A phenylalanine in a loop near the N terminus stands out on the surface of the target, large ribosomal subunit protein uL23 from Xylella fastidiosa. Several side chains of the starting binder, a nanobody, gather around its ring.

Target sequence: MNSSCEKIFGVLRSPRVSEKSSRLQEISNVYVFEVSSDATKIDVKNAVERLFDVKVGVVRVLNVKGKSKSFRNRGGSRSGWRKAYVRLIDGQSIDVASSV

Starting nanobody: DVQLVESGGGLVQPGGSLRLSCAASGRTSPILMTGWFRQAPGKAREFVVAINSKGRTYDAVSLEGRFTISRDNAKNTVYLQINSLRPEDTAVYYCASVTLSYDPRRGVFRFFTYWGQGTLVTVSS

Predicted complex (target, then binder):
Amino acid sequence: MNSSCEKIFGVLRSPRVSEKSSRLQEISNVYVFEVSSDATKIDVKNAVERLFDVKVGVVRVLNVKGKSKSFRNRGGSRSGWRKAYVRLIDGQSIDVASSV
Amino acid sequence: DVQLVESGGGLVQPGGSLRLSCAASGRTSPILMTGWFRQAPGKAREFVVAINSKGRTYDAVSLEGRFTISRDNAKNTVYLQINSLRPEDTAVYYCASVTLSYDPRRGVFRFFTYWGQGTLVTVSS
């Protein structure tokens, strides 16, 4: 068993978006991540727990349709993406504003 | 962006040891985890070992503890110590690091993985 660390490294893409982290609203104990299209709840739980040394209580995953609103002659929409809502166990938080 | 440069590869005899280095530069986001992978000719890249920002390590079980990862935060460098080298350890060794950033347009965190170019380790009889 496994190799969930491999999945952390292997499935995440590196798009060129701004890395200016917003010292975000981590107050709510729920964090939302973009994840790969094949990520399962267990994959996400393991990744977050190992990357941040926290305990995850609940993970919910869902696909988001990326359809543009103004025009749609393309038939099927395929610009979707997948996100995961990750709730930590009470008393834990992720410090996304800094690292050591 | 993070730039990773591996070094320390070379030709060694069976039974020998080698220390690889992975130096990180250019980083503007925290590095959450750095790991080592290897790819032998004709084979898929495989996980070797990783260390997270708090110092916890994760090893591939099949490598029997011959590979030890460590980190020097002052030098922003992660090391891989390889002991008791065998011909089967011949491979290109890559380091990889995972960072986190926030995308305010979508309201999500994203992980980014950066890879080095690799350093060749050859174990020959």
């Amino acid at each position: 068993m496994n190799s969930s660390c491999e999945k952390i490294f292997g499935v995440l893409r590196s798009p060129r978006v701004s890395e200016k982290s917003s010292r975000l609203q981590e107050i709510s104990n729920v964090y939302v991540f973009e994840v790969s299209s094949d990520a399962t709840k267990i994959d996400v739980k393991n990744a977050v727990e190992r990357l941040f040394d926290v305990k995850v209580g609940v993970v919910r995953v869902l696909n988001v349709k990326g359809k543009s609103k103004s025009f749609r002659n393309r038939g099927g929409s395929r610009s979707g993406w997948r996100k995961a809502y990750v709730r930590l166990i009470d008393g834990q938080s992720i410090d996304v504003a800094s690292s050591v | 962006d993070v730039q990773l440069v591996e070094s320390g590869g070379g030709l060694v005899q069976p039974g020998g040891s080698l220390r690889l280095s992975c130096a990180a530069s250019g980083r503007t986001s925290p590095i959450l985890m750095t790991g080592w992978f290897r790819q032998a000719p004709g084979k898929a890249r495989e996980f070797v070992v990783a260390i997270n920002s708090k110092g916890r390590t994760y090893d591939a079980v099949s490598l029997e503890g011959r590979f030890t990862i460590s980190r020097d935060n002052a030098k922003n460098t992660v090391y891989l110590q390889i002991n008791s080298l065998r011909p089967e350890d011949t491979a290109v060794y890559y380091c990889a690091s995972v960072t986190l950033s926030y995308d305010p347009r979508r309201g999500v965190f994203r992980f980014f993985t950066y890879w080095g170019q690799g350093t060749l380790v050859t174990v020959s009889s």

Numbering is sequential along each chain and follows no antibody scheme. The phenylalanine is the target's F9, and beside it runs a hydrophobic surface formed by L12, F33, L51, F52 and V96. The binder's CDR1 and CDR3 cover this surface, while CDR2 meets the target's R50 and D53. All structures and binding effects described here come from computation, and none has been measured. Each design is made from the best so far, called the working design, and is compared with it.

The first design combines L to D at position 32, in CDR1, with F to L at position 111, in CDR3, and its predicted engagement of the target wanes. The binder's L32 lies against the target's L51 and F52, whereas aspartate reaches only F52. Leucine at 111 keeps the target's L12 and L51 but gives up F33 and F52, and the pose shifts. Both mutations plausibly thin the hydrophobic contact, though their shares cannot be separated.

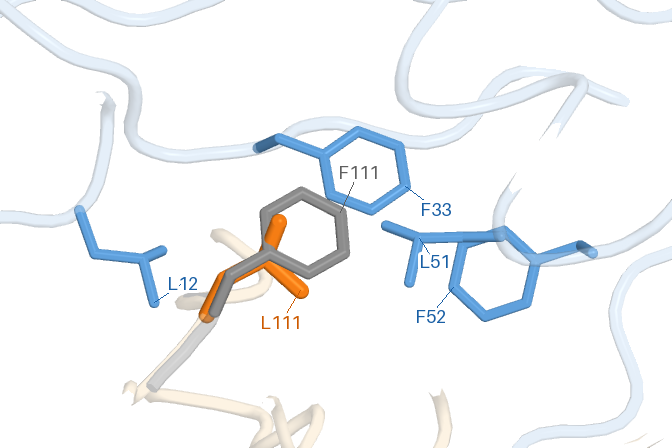
F to L at binder position 111 beside the target's L12, F33, L51 and F52, with the old side chain gray, the new one orange and target residues blue. These views use one predicted model apiece and draw its polar contacts as dashes; some don't hold up in repeat predictions, and the text doesn't count them.

If the binder takes on F to D at position 109, in CDR3, its engagement will likely be severely impaired. The phenylalanine rests against the target's L24, F33 and V96, and its backbone pairs with V32 and E34. The variant yields no reliable model of the complex, so one can only infer that this arrangement of the loop leaves a carboxylate in unsuitably greasy surroundings.

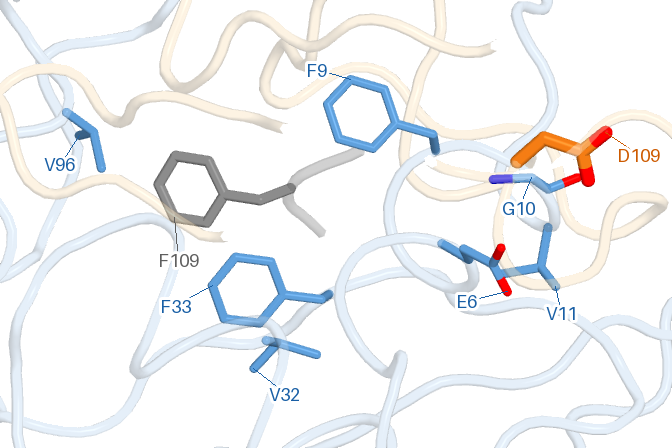
F to D at position 109, laid onto the earlier design's pose, with target residues including V32, F33 and V96.

After P to R at position 30, in CDR1, and T to D at position 113, in CDR3, predicted binding is better than that of the working design. Arginine touches the target's S99, as proline does. Aspartate only grazes the target's F9, giving up threonine's packing and its hydrogen bond to the F9 backbone. These contacts do not explain the gain, and neither mutation can be credited alone. Both are carried forward.

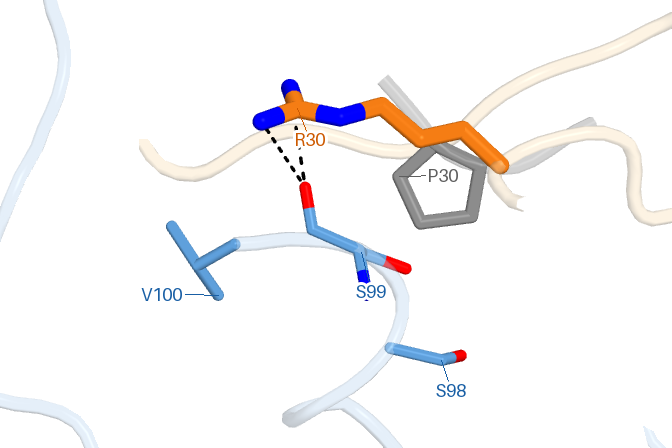
P to R at position 30 near the target's S98, S99 and V100.

I would call F to Q at position 111 a predicted loser for binding. The ring spans the target's L12, F33, L51 and F52, and of these glutamine retains only L12. It forms hydrogen bonds to the backbone of the target's I8 and L12, and its own backbone pairs with L12 and R13 instead of S14. Polar contacts apparently cannot repay the loss of a buried aromatic surface.

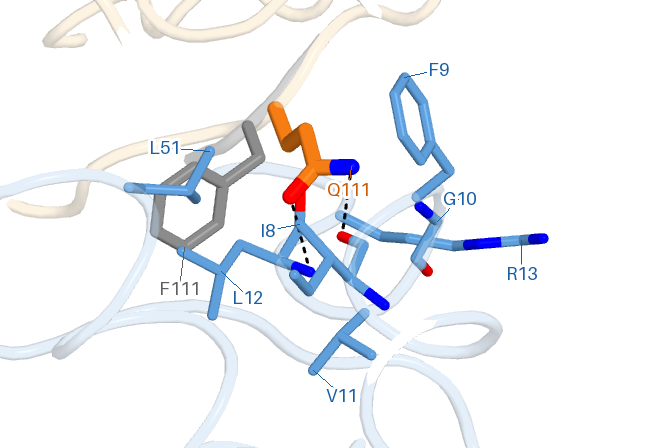
F to Q at position 111 among target residues including I8, L12, R13 and L51.

The mutation F to N at position 112, in CDR3, is computed to be favorable for binding. Phenylalanine touches the target's S14, while asparagine makes no lasting contact. The pose shifts, however: the binder's L100 and F109 reach the target's P15, F109 gains a backbone hydrogen bond to S14, and the binder's R106 leaves the target's E34 and W81. The benefit probably comes from this reseating of CDR3, and N112 joins the working design.

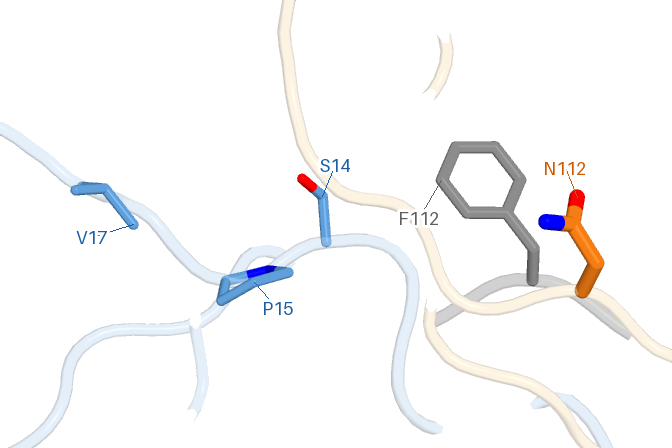
F to N at position 112 near the target's S14, P15 and V17.

With D to Y at position 113, the complex is likely tighter than that of the working design. Aspartate offers a hydrogen bond to the backbone of the target's G10. Tyrosine lies along F9 and G10 and bonds to the backbone of L12. Because glycine leaves the main chain exposed, this loop seems well suited to a flat ring that can also make a polar contact. Y113 is retained.

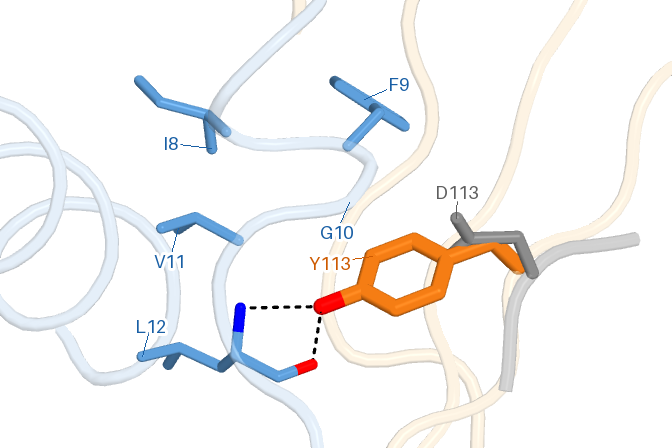
D to Y at position 113 along the target's loop from I8 to L12.

In the design carrying R to P at position 30 and Y to D at position 113, modelled engagement weakens. Arginine by now bonds to the backbone of the target's S99 and touches V100, and proline holds neither. Aspartate returns to the G10 backbone without covering F9. Since the preceding design isolates the advantage of tyrosine over aspartate, position 113 probably accounts for at least part of the decline.

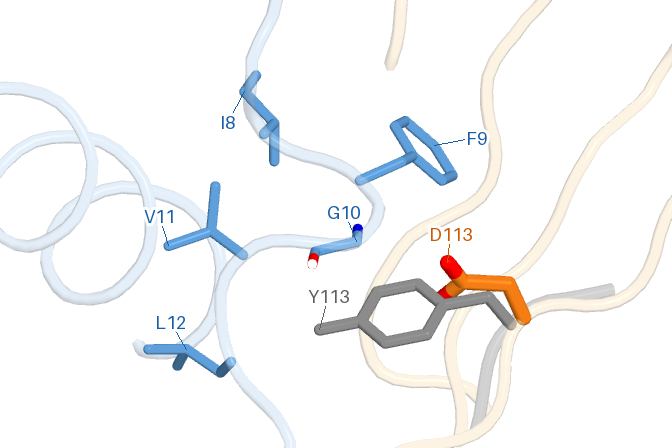
Y to D at position 113 beside the target's F9, G10 and L12.

If the binder takes on F to Q at position 109 together with F to D at position 111, its engagement will likely be greatly impaired. Glutamine keeps the backbone hydrogen bond to the target's S14 but loses the ring's contacts with P15, V96 and A97. Aspartate has no stable contact where F111 covers the target's L12 to P15, F33 and F52, and the pose moves. Earlier results make position 111 a suspect, but this pair does not isolate it.

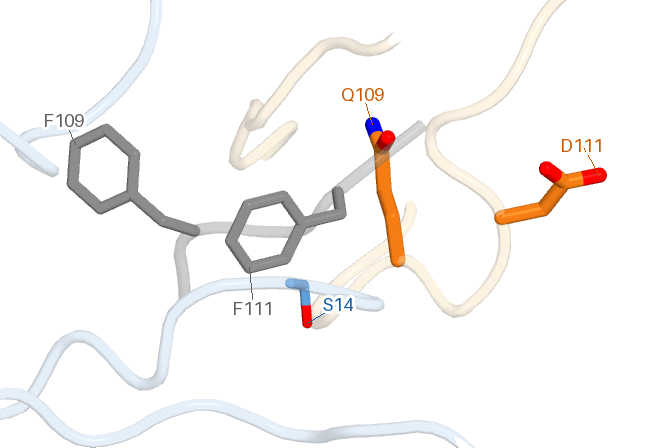
F to D at position 111 and F to Q at position 109 near the target's S14, with the old binder laid onto the new pose.

Predicted binding after F to D at position 109, now made in the current working design, is on par with that of its parent. Aspartate gives up the target's V96 and A97, keeps P15 and the backbone bond to S14, and adds hydrogen bonds to S98. The contrast with the earlier result suggests that reseating CDR3 has brought this position within reach of a polar partner. With no gain, the working design keeps F109.

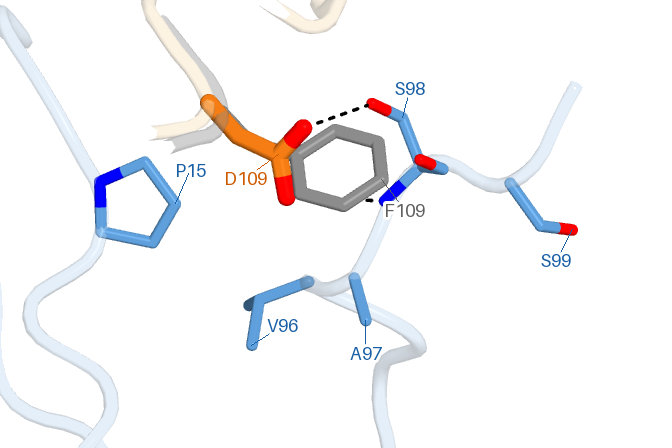
F to D at position 109 beside the target's P15, V96, A97 and S98.

I would count Y to K at position 58, in CDR2, as a loser for predicted binding. Both side chains lie against the target's R50, but in the variant the binder's L32 and L100 lose touch with the target's F52. An aromatic ring can stack favorably with arginine, whereas lysine brings a like charge, which may unsettle the neighboring interface.

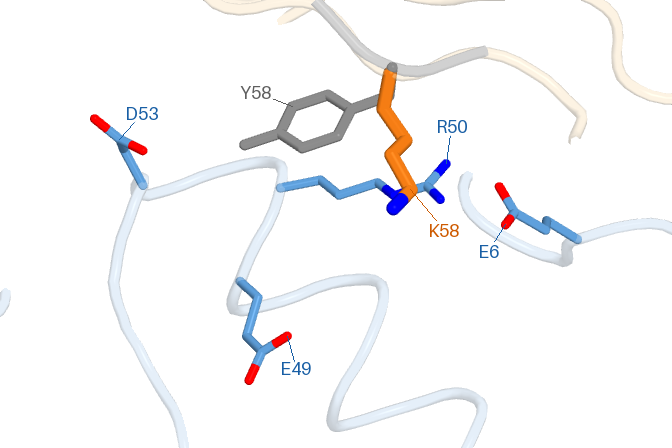
Y to K at position 58 near the target's E6, E49, R50 and D53.

Together, T to I at position 34, in CDR1, and Y to Q at position 58 are predicted to be unfavorable for binding. Threonine only brushes the target's F9, and isoleucine makes no persistent contact. Glutamine stays against the target's R50 and adds a hydrogen bond, yet the binder's L32 and V98 both lose the target's L51. This fits a preference for a ring at 58, although the isoleucine may contribute.

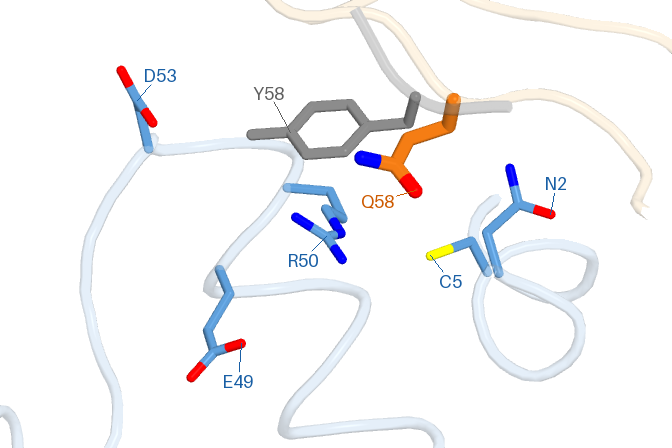
Y to Q at position 58 near the target's C5, E49, R50 and D53.

The complex bearing R to P at position 30 and V to I at position 98, in CDR3, is likely no different in strength from that of the working design. Proline touches the target's S99 and V100 without arginine's hydrogen bond. Isoleucine keeps valine's contacts with the target's F9 and L51 and extends to I8, while the binder's L100 trades the target's F52 and V96 for V100. The mutations may be individually neutral or may offset each other, and neither is adopted.

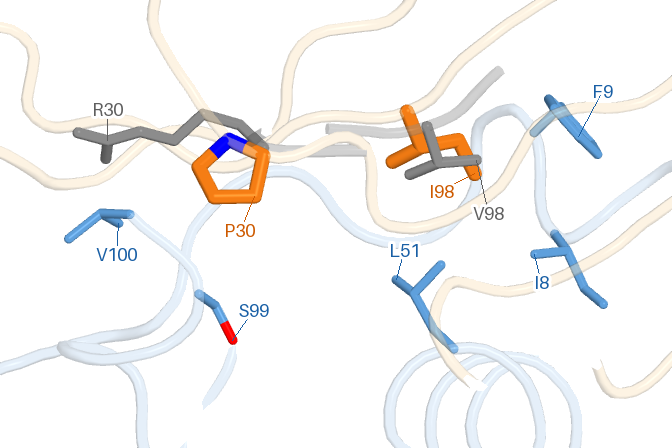
V to I at position 98 and R to P at position 30, with the target's I8, F9, L51, S99 and V100.

With S replacing F at position 111, predicted engagement falls sharply. The ring covers the target's L12 to P15, F33 and F52, and the serine variant cannot be placed on the target with any confidence. Serine is presumably too small and polar to fill this space. Together with the glutamine result, this marks F111 as a likely anchor.

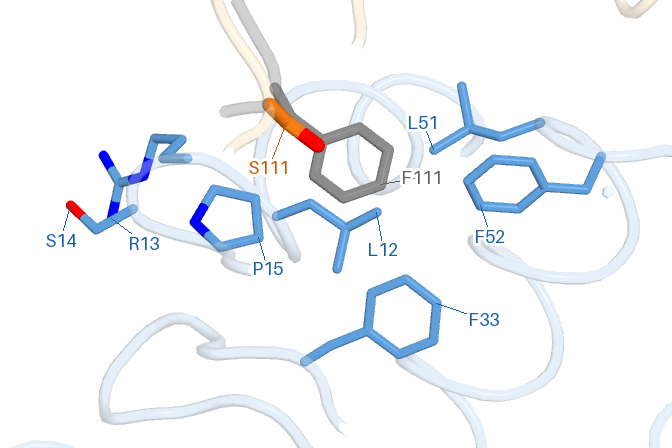
F to S at position 111 among the target's L12 to P15, F33, L51 and F52.

If the binder takes on L to G at position 100, in CDR3, its engagement will likely be much reduced. Leucine bridges the target's P15, F52 and V96, and glycine holds none of them. The pose shifts, and the binder's V98 loses the target's L51 while F111 loses S14. Removing the side chain probably leaves a hydrophobic gap and may also loosen the loop.

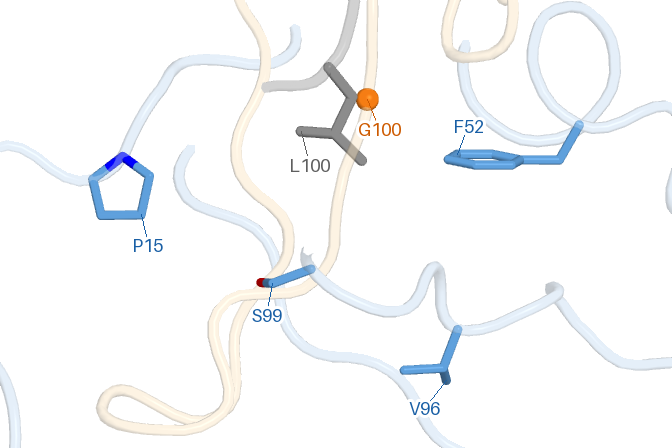
L to G at position 100 beside the target's P15, F52, V96 and S99.

After R to M at position 30 and N to W at position 52, in CDR2, computed binding is far worse than that of the working design. Methionine loses the target's S99 and V100. Tryptophan exchanges asparagine's hydrogen bond to the target's R50 backbone for one to L51, and presses against F52 and D53. Meanwhile the binder's L32, K54 and L100 lose the target's L51, D53 and F52, respectively. The bulky ring may crowd its neighbors away, but its effect is not separated from that of methionine.

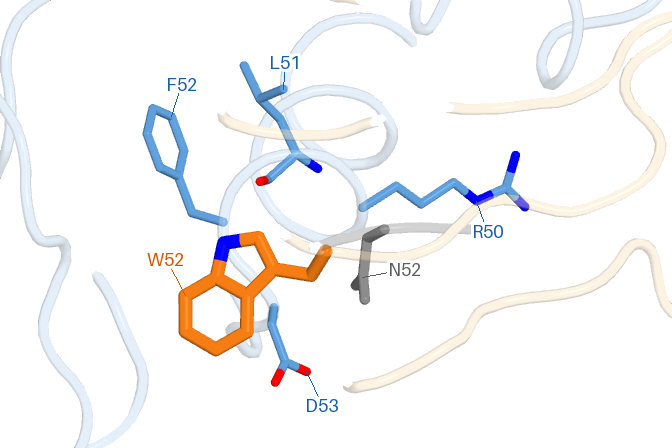
N to W at position 52 beside the target's R50, L51, F52 and D53.

I would call R to S at position 110, in CDR3, neutral for predicted binding. In the starting design this arginine forms a salt bridge with the target's E34, but in the working design it only skims R13, S14 and P15, as does serine. The side chain appears to have little left to do, and the working design is unchanged.

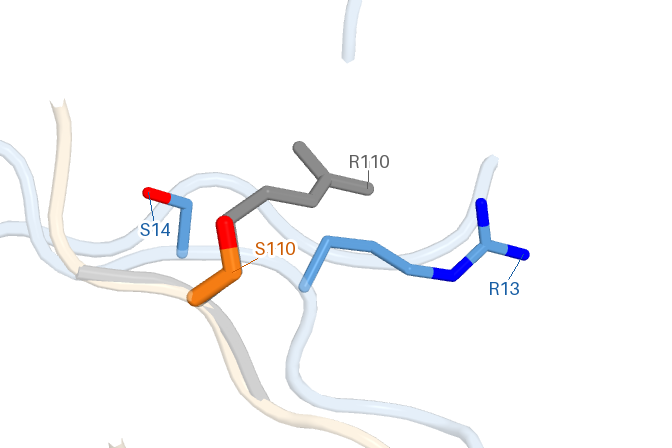
R to S at position 110 near the target's R13 and S14.

The best design overall carries P to R at position 30, F to N at position 112 and T to Y at position 113. It is predicted to bind far better than the starting nanobody, and its interface is modelled with confidence.

Final sequence: DVQLVESGGGLVQPGGSLRLSCAASGRTSRILMTGWFRQAPGKAREFVVAINSKGRTYDAVSLEGRFTISRDNAKNTVYLQINSLRPEDTAVYYCASVTLSYDPRRGVFRFNYYWGQGTLVTVSS

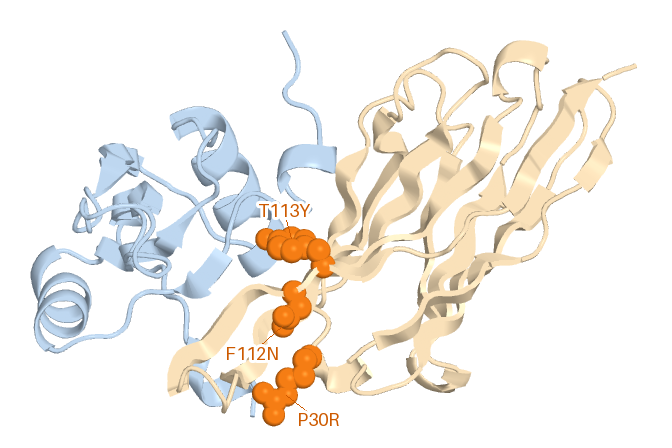
The whole final complex, with the target pale blue, the binder pale orange and the side chains that differ from the start as orange spheres.

For this target, the predictions favor a hydrophobic center built from CDR3: a phenylalanine at binder position 111 against the target's L12, P15, F33 and F52, and a leucine at 100 across P15, F52 and V96. They favor tyrosine at 113 along the target's F9, whose ring is also enclosed by the binder's M33, F37, A96 and V98. At the rim, they favor an aromatic residue at 58 against the target's R50 and, less certainly, a compact hydrogen-bonding residue at 52 and a hydrophobic one at 32.

Asparagine is preferred to phenylalanine at binder position 112, apparently for the way it lets CDR3 settle. In that pose, 109 tolerates aspartate and 110 tolerates serine, while the case for arginine at 30 remains unresolved. The changes the predictions discourage are small or polar residues at 111, loss of the side chain at 100, a positive charge at 58 facing the target's R50, and probably added bulk at 52.